Substitutions in a minibinder against the acetylase RimI

The target was RimI, the ribosomal protein S18 acetylase, from Flavobacteriales. Its site combined aromatic patches on helices and strands with charged residues nearby.

Target sequence: MSKIEIRKATVSDLESLQIIGKQTFTETFTAVNTPENLSNYIAQSFNAKQITKELTNPESSFYLAILDAKIIGYLKINFGKAQTELMHENAMEIHRIYVLQEYHGKKVGQLFVDHVLEIAQQNQVEYIWLGVWEENYRALGFYTKNGFVAFDKHVFTLGDDIQTDLLLKLQIKK

Starting 79-residue minibinder: EMTPEEYRAGLRILRQIGYAMAKTYRRLVREGLLDAEGKLRLKRIFMETLLSYAAKNYPEILPVDFASALPFDDDDDDQ

Predicted structure:
């Protein structure tokens, strides 16, 4: 029986992270970009220098989802000053979760969130958090089911249009 | 070089622009104003517009950090 495993990436996984990052980005955005533009965006986000910088930053970590020796997705979490919002220094951000399209619907995202919870409990963090667009109903349903609750928001007004990016957290008891 | 605070503020702006585009796209689809070709063309226009704006105004912000703010359809549940 095949089992999906989650493991922490190290600098030795540089090439693998570049590959899975490029693959998941390509799957998401090929239809809406020219090949040239897509190549440029991939190069900005997943070049060796950038990924090495993120891998060696002690305040961020990558994790890989592996099925039958194949990397099928990745997770990035942030702490401290690597977080994309001003948060408690001992909070933990879910920054990126990406899964190859072939493996959507196989609960890989749930395995990543379960692993994030384990990390947070072992390190006694204050809370786990992420930003979610208020109209991303699928993500809101998923994180609410996992016990996340809204605790803050960023409101953007463009004329009469109001957009809200919700900040969700899962409190970790100490 | 961009400070952490400037990066966070720029990222928030880029995401909010993407959400406004996604909301507009969803409305046009819901109102039956786009055929299949129109849906693809508009998604491409919005993506190119957002990324061009980011390249001009926030060149240090990585596309992987904001391109997903354009969820033209609800993203697949990849949990």
């Amino acid at each position: 029986m095949s089992k999906i495993e989650i493991r922490k990436a190290t600098v030795s996984d540089l090439e693998s992270l570049q590959i899975i990052g490029k693959q998941t980005f390509t799957e998401t955005f090929t239809a809406v970009n020219t090949p040239e533009n897509l190549s440029n965006y991939i190069a900005q986000s997943f070049n060796a220098k950038q990924i090495t910088k993120e891998l060696t930053n002690p305040e961020s970590s990558f994790y890989l989802a592996i099925l039958d020796a194949k990397i099928i997705g990745y997770l990035k979490i942030n702490f401290g000053k690597a977080q994309t919002e001003l948060m408690h220094e001992n909070a933990m951000e879910i920054h990126r979760i990406y899964v190859l399209q072939e493996y959507h619907g196989k609960k890989v995202g749930q395995l990543f969130v379960d692993h994030v919870l384990e990390i947070a409990q072992q390190n006694q963090v204050e809370y786990i958090w992420l930003g979610v667009w208020e109209e991303n109903y699928r993500a809101l349903g998923f994180y609410t089911k996992n016990g996340f609750v809204a605790f803050d928001k960023h409101v953007f007004t463009l004329g009469d249009d109001i957009q809200t990016d919700l900040l969700l957290k899962l409190q970790i008891k100490k | 070089e961009m400070t952490p605070e400037e990066y966070r503020a720029g990222l928030r702006i880029l995401r909010q622009i993407g959400y406004a585009m996604a909301k507009t796209y969803r409305r046009l689809v819901r109102e039956g104003l786009l055929d299949a070709e129109g849906k693809l063309r508009l998604k491409r226009i919005f993506m190119e517009t957002l990324l061009s704006y980011a390249a001009k105004n926030y060149p240090e912000i990585l596309p992987v950090d904001f391109a997903s703010a354009l969820p033209f359809d609800d993203d697949d549940d990849d949990q």

All structures and binding outcomes were predicted by computer, and none was measured. Each mutant was built on and compared with the reference, the best design up to that point, and only beneficial sets of substitutions were kept. Positions refer to the binder, while residues written like W133 belong to the target unless marked otherwise.

1. P to D at position 4 and D to E at position 73 replaced residues without steady target contacts. The pair was predicted to be beneficial and became the reference. The new side chains grazed K81 and R138, respectively, suggesting favorable charge pairing, although such light contacts explained little.

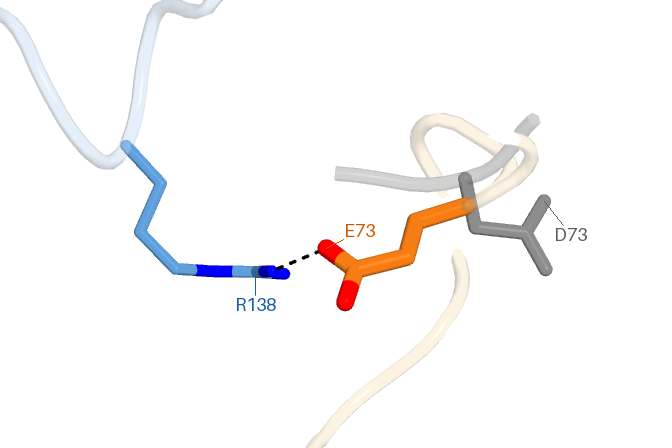
D to E at position 73 near R138, with the old side chain gray, the new one orange and target residues blue. Dashes in these pictures mark polar contacts in a single prediction; the discussion ignores those that don't recur across predictions.

2. This mutant combined R to K at position 26, L to Y at 62, V to M at 64 and D to K at 77. The arginine had engaged W133 and E135, the leucine Q50, and the valine F25, S45, F46, R96 and Y98. The set was predicted to be strongly deleterious. The binder shifted, tyrosine took over F46 and R96 from position 64, and position 26 lost W133. The larger side chains may have overfilled the valine's site.

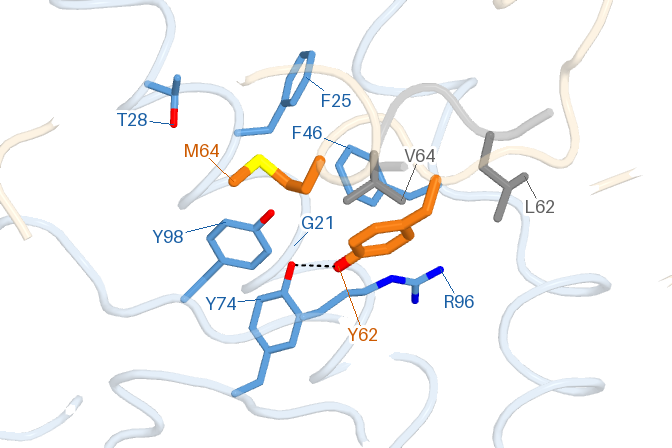
V to M at position 64 and L to Y at 62, with F25, F46, R96 and Y98.

3. R to F at position 12, Q to E at 16, A to R at 22 and D to G at 77 altered residues touching E85 and H154, F156, W133 and R138, respectively. The predicted effect was strongly deleterious. The salt bridge to E85 vanished and the new glutamate lay near D165, suggesting a poorer match to this acidic surface.

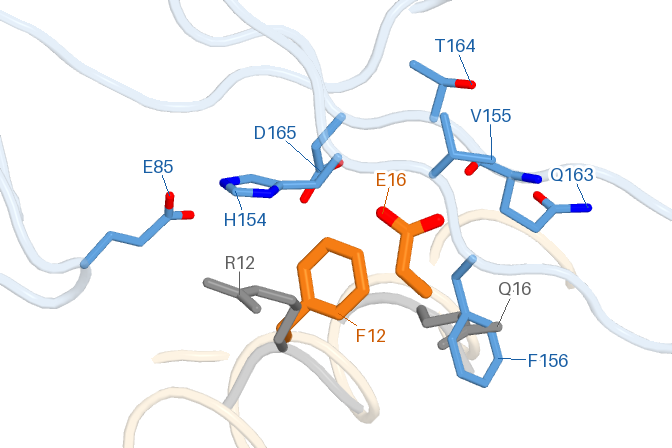
Q to E at position 16 and R to F at 12, with E85, H154, F156 and D165.

4. M to A at position 47 shortened a side chain lying against F29 and V32, while D to F at 78 replaced one with no steady partner. Predicted to be beneficial, both were carried forward. In a shifted pose, phenylalanine met I97, alanine kept F29, and binder L51 gained F29 and I42. Either the added hydrophobic contact or the resettling of helix 2 could have helped.

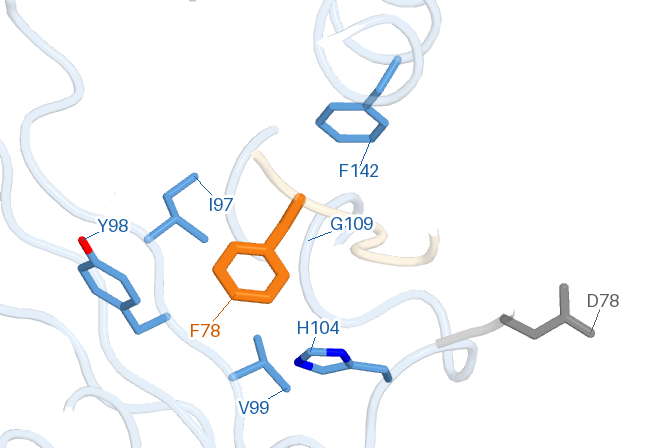
D to F at position 78 near I97 and F142, with the old binder overlaid on the new pose.

5. R to M at position 15, L to S at 40, A to M at 54 and L to E at 70 came together. The first two had brushed D165 and T30, and the others had rested on Y41 and F29. The mutant was predicted to be strongly deleterious. It could not be placed reliably, so no contacts explained the result.

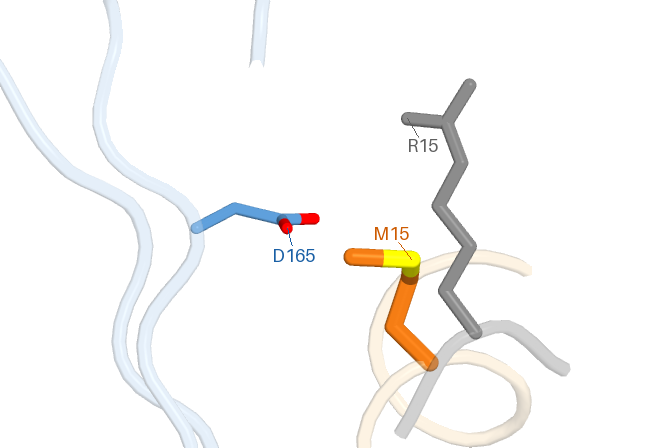
R to M at position 15 near D165, overlaid on the reference pose.

6. K to R at position 23 accompanied A to M at 47. The lysine had contacted W133, E135 and D161, and the alanine F29. Together they were predicted to be deleterious. Arginine added a salt bridge to E134 and methionine regained V32, but binder L51 left I42. Methionine may have fitted poorly with its helix 2 neighbors in this background.

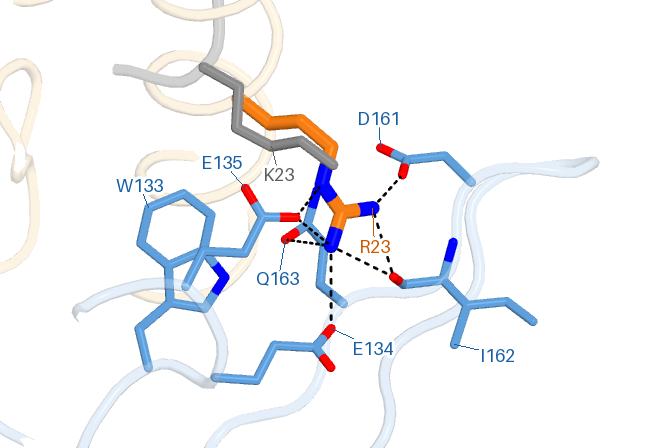
K to R at position 23, with W133, E134, E135 and D161.

7. R to F at position 26 replaced a partner of W133 and E135, and A to L at 67 enlarged a residue facing F25 and F29. The prediction was deleterious. Leucine added T28, but phenylalanine only skimmed W133 and could not hydrogen-bond to the E135 backbone, a plausible cost.

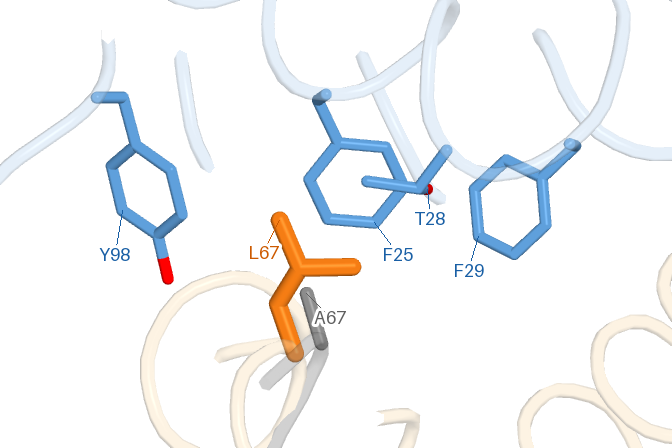
A to L at position 67, with F25, T28 and F29.

8. Q to Y at position 16 and S to W at 52 enlarged residues touching F156 and, lightly, L38. This pair was predicted to be deleterious. Tyrosine reached L158 and Q163 and hydrogen-bonded to D161, while tryptophan made only glancing contacts. Losses elsewhere, including binder P71 against W133, perhaps outweighed the gains.

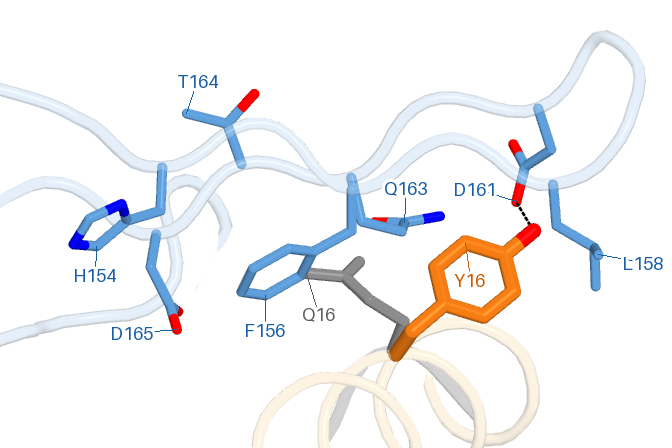
Q to Y at position 16, with F156, L158, D161 and Q163.

9. L to H at position 40, beside T30, was paired with P to M at 63, where proline had met F25, Y41 and I42. A deleterious effect was predicted. Histidine grazed A31, and methionine lost I42 while gaining backbone hydrogen bonds to Q44 and S45. Proline's rigidity may have suited the start of helix 3.

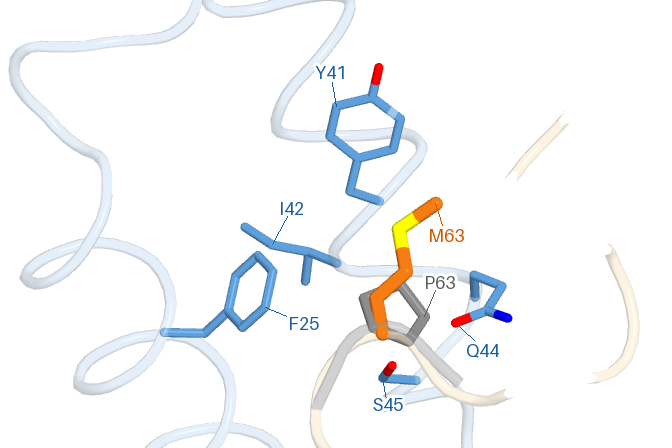
P to M at position 63, with F25, Y41, Q44 and S45.

10. R to H at position 15 and Y to V at 58 changed residues that had, respectively, brushed D165 and formed a backbone hydrogen bond with Y41. The combination was predicted to be strongly deleterious. No dependable binding arrangement emerged, leaving the cause unresolved.

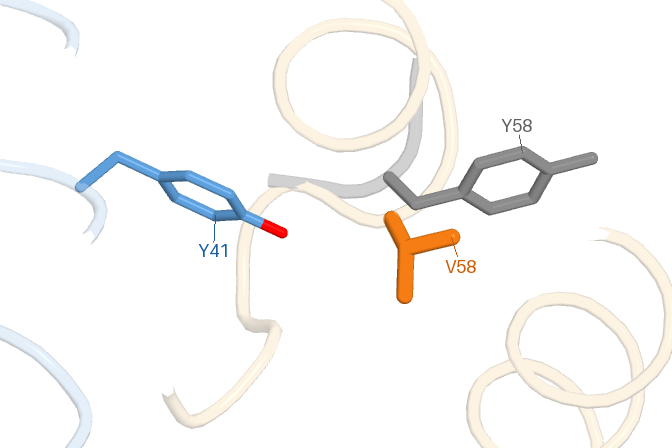
Y to V at position 58 near Y41, overlaid on the reference pose.

11. The substitutions were A to G at position 55, S to D at 68, P to E at 71 and D to E at 76. Alanine had lain against Y41 and proline against W133, with the others making light contacts. The set was predicted to be deleterious. The binder moved, glycine lost Y41, and the acids at 68 and 71 met F29, probably an unfavorable neighbor for carboxylates.

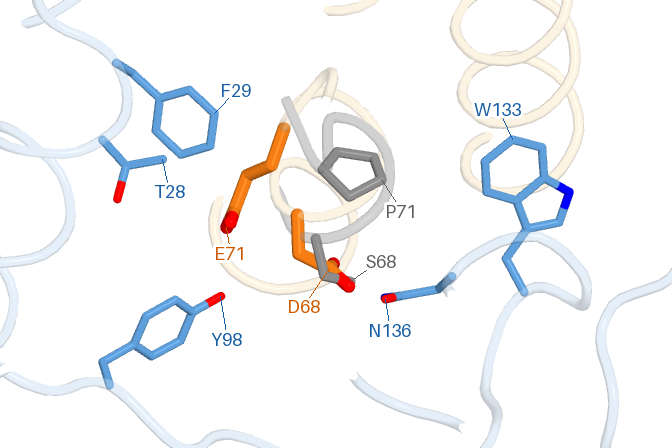
P to E at position 71 and S to D at 68, with T28, F29, Y98 and W133.

12. Y to W at position 19 came with P to A at 63. Tyrosine had touched W133 and Q163 and hydrogen-bonded to D165, while proline had met F25, Y41 and I42. This mutant was predicted to be deleterious. Tryptophan lost Q163 and the hydrogen bond, and alanine lost Y41 and I42, so either could have been responsible.

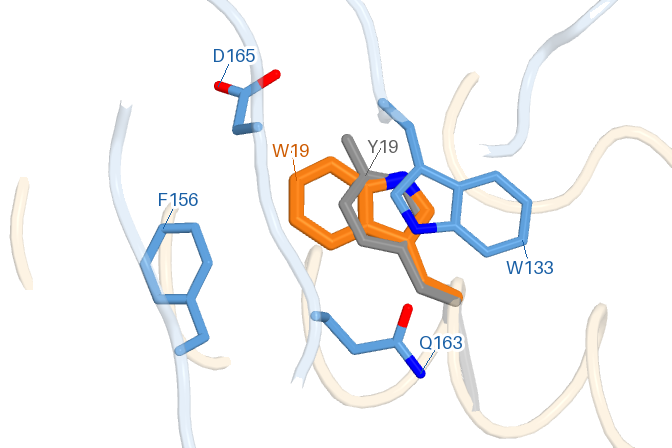
Y to W at position 19, with W133, Q163 and D165.

13. K to R at position 23, S to N at 52, L to I at 62 and D to H at 74 altered residues whose partners included E135, L38, Q50 and R138, respectively. They were jointly predicted to be deleterious. Arginine again reached E134, but histidine traded R138 for W133 and N136. The pose shifted and binder A47 and L51 left F29, a possible reason.

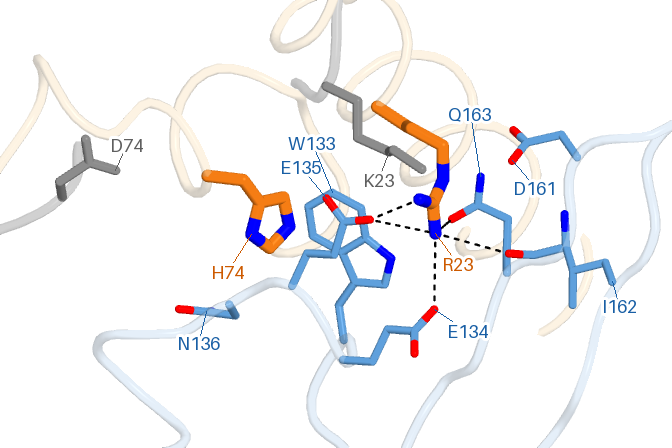
K to R at position 23 and D to H at 74, with W133, E134, N136 and D161.

14. R to F at position 44, E to W at 48, A to L at 67 and F to V at 78 were combined. The first two had made light contacts, alanine had faced F25 and F29, and phenylalanine I97. The predicted outcome was strongly deleterious. In a displaced pose, the new aromatics reached P35, N37 and Y41, but valine only grazed R138. Losing I97 plausibly contributed.

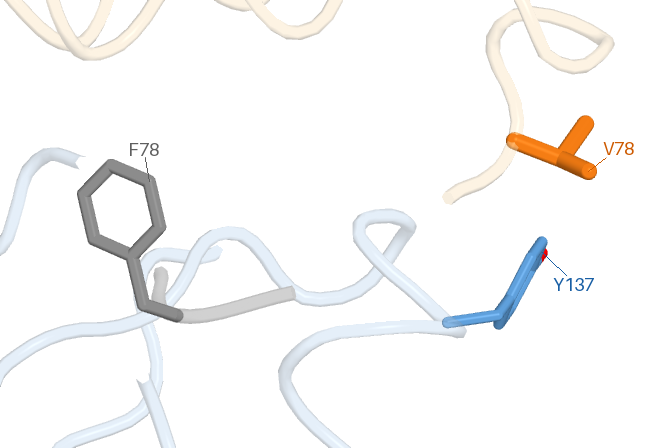
F to V at position 78 with Y137, the old binder overlaid on the new pose.

15. This mutant carried Q to L at position 16, S to W at 52, L to N at 62 and D to W at 77. Earlier partners included F156, L38, Q50 and H104, respectively. It was predicted to be deleterious. Tryptophan at 77 settled against I97, V99, H104 and G109, whereas asparagine exchanged Q44 and Q50 for S45. The contacts offered no clear explanation.

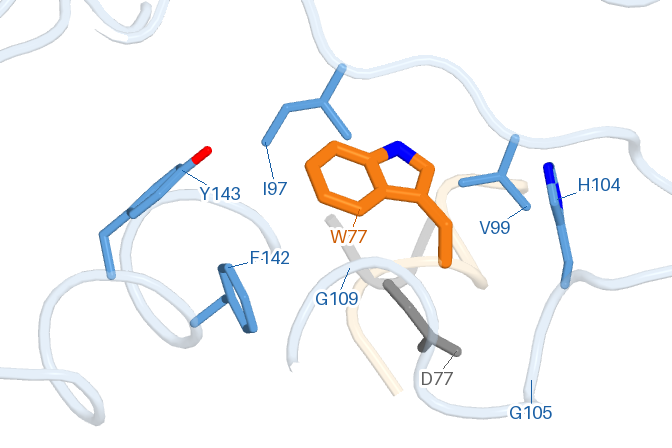
D to W at position 77, with I97, V99, H104 and G109.

16. A to W at position 22 and A to F at 47 replaced small residues facing W133 and F29. The pair was predicted to be strongly deleterious. Tryptophan gained no partner, and phenylalanine added V32 and N33 while binder L51 lost F29 and I42. The rigid rings may have crowded the interface.

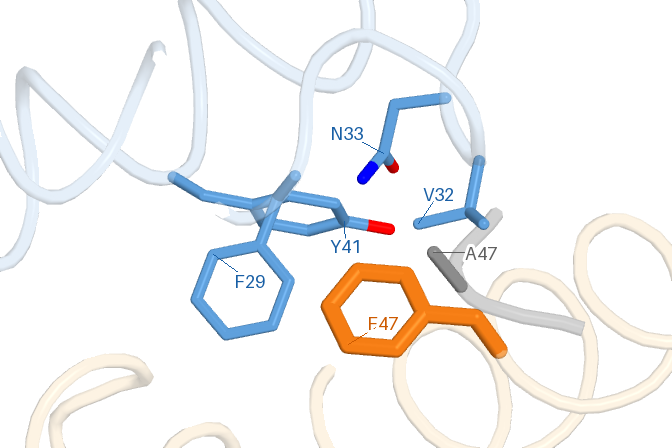
A to F at position 47, with F29, V32, N33 and Y41.

17. L to I at position 40, R to D at 44, I to M at 61 and Q to D at 79 were introduced together. The first two had grazed T30, the third had a backbone hydrogen bond to Y41, and the last had no steady partner. A strongly deleterious effect was predicted. Position 40 met V32, position 44 skimmed the same loop, and position 61 disengaged, none of which clearly explained so large a decline.

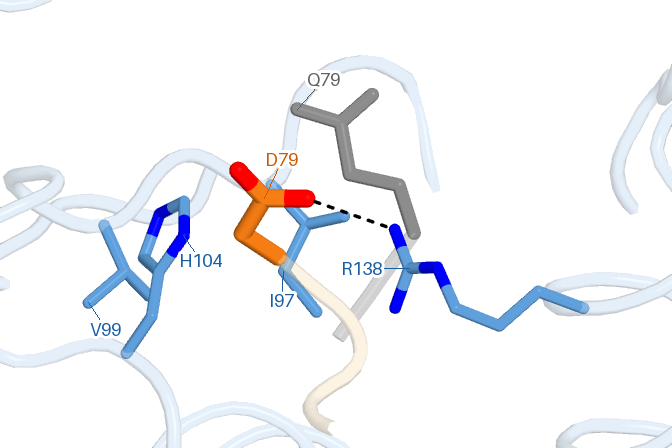
Q to D at position 79 with H104 and R138, the old binder overlaid on the new pose.

18. K to R at position 23 and A to M at 47 were joined by L to M at 51 and P to N at 71. Lysine had bridged to E135 and D161, alanine had touched F29, leucine F29, L38, Y41 and I42, and proline W133. The set was predicted to be beneficial and was kept. Arginine added E134, both methionines met Y41, and asparagine retained W133 while hydrogen-bonding to N136. Comparison with mutant 6 implicated position 51, 71 or both, perhaps through that bond or better accommodation of methionine at 47.

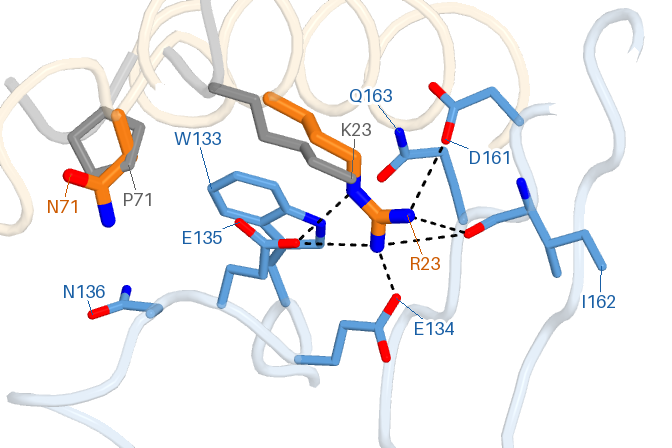
K to R at position 23 and P to N at 71, with W133, E134, N136 and D161.

Mutant 18 was the best overall, with a confidently modelled interface and a large predicted improvement over the start.

Final sequence: EMTDEEYRAGLRILRQIGYAMARTYRRLVREGLLDAEGKLRLKRIFMETLMSYAAKNYPEILPVDFASALNFEDDDDFQ

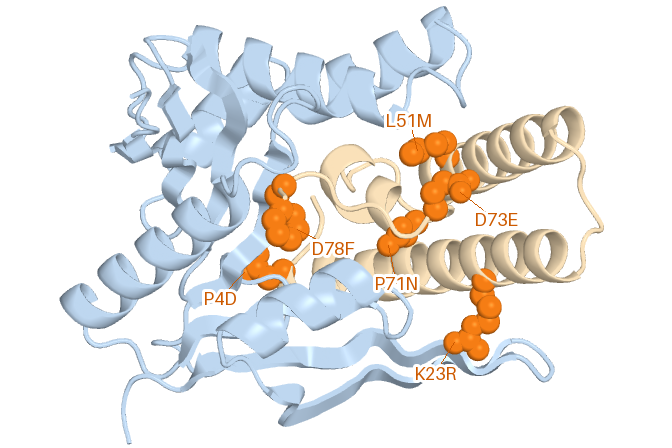
The final complex, with the target pale blue, the binder pale orange and side chains differing from the start as orange spheres.

The predictions favored a basic helix 1, with arginines at position 12 for E85, 23 for E134, E135 and D161, and 26 for W133 and E135. Tyrosine at 19, alanine at 22 and asparagine at 71 surrounded W133. The hydrophobic patches suited flexible methionines at 47 and 51 together, compact proline, valine and alanine at 63, 64 and 67, and phenylalanine at 78 against I97, F142 and Y143. The predictions disfavored sets that put acids beside D165 or F29, added bulk at 22, 64 or 67, or replaced arginine at 15 or proline at 63. Because substitutions always came in groups, these preferences for single positions remained inferences.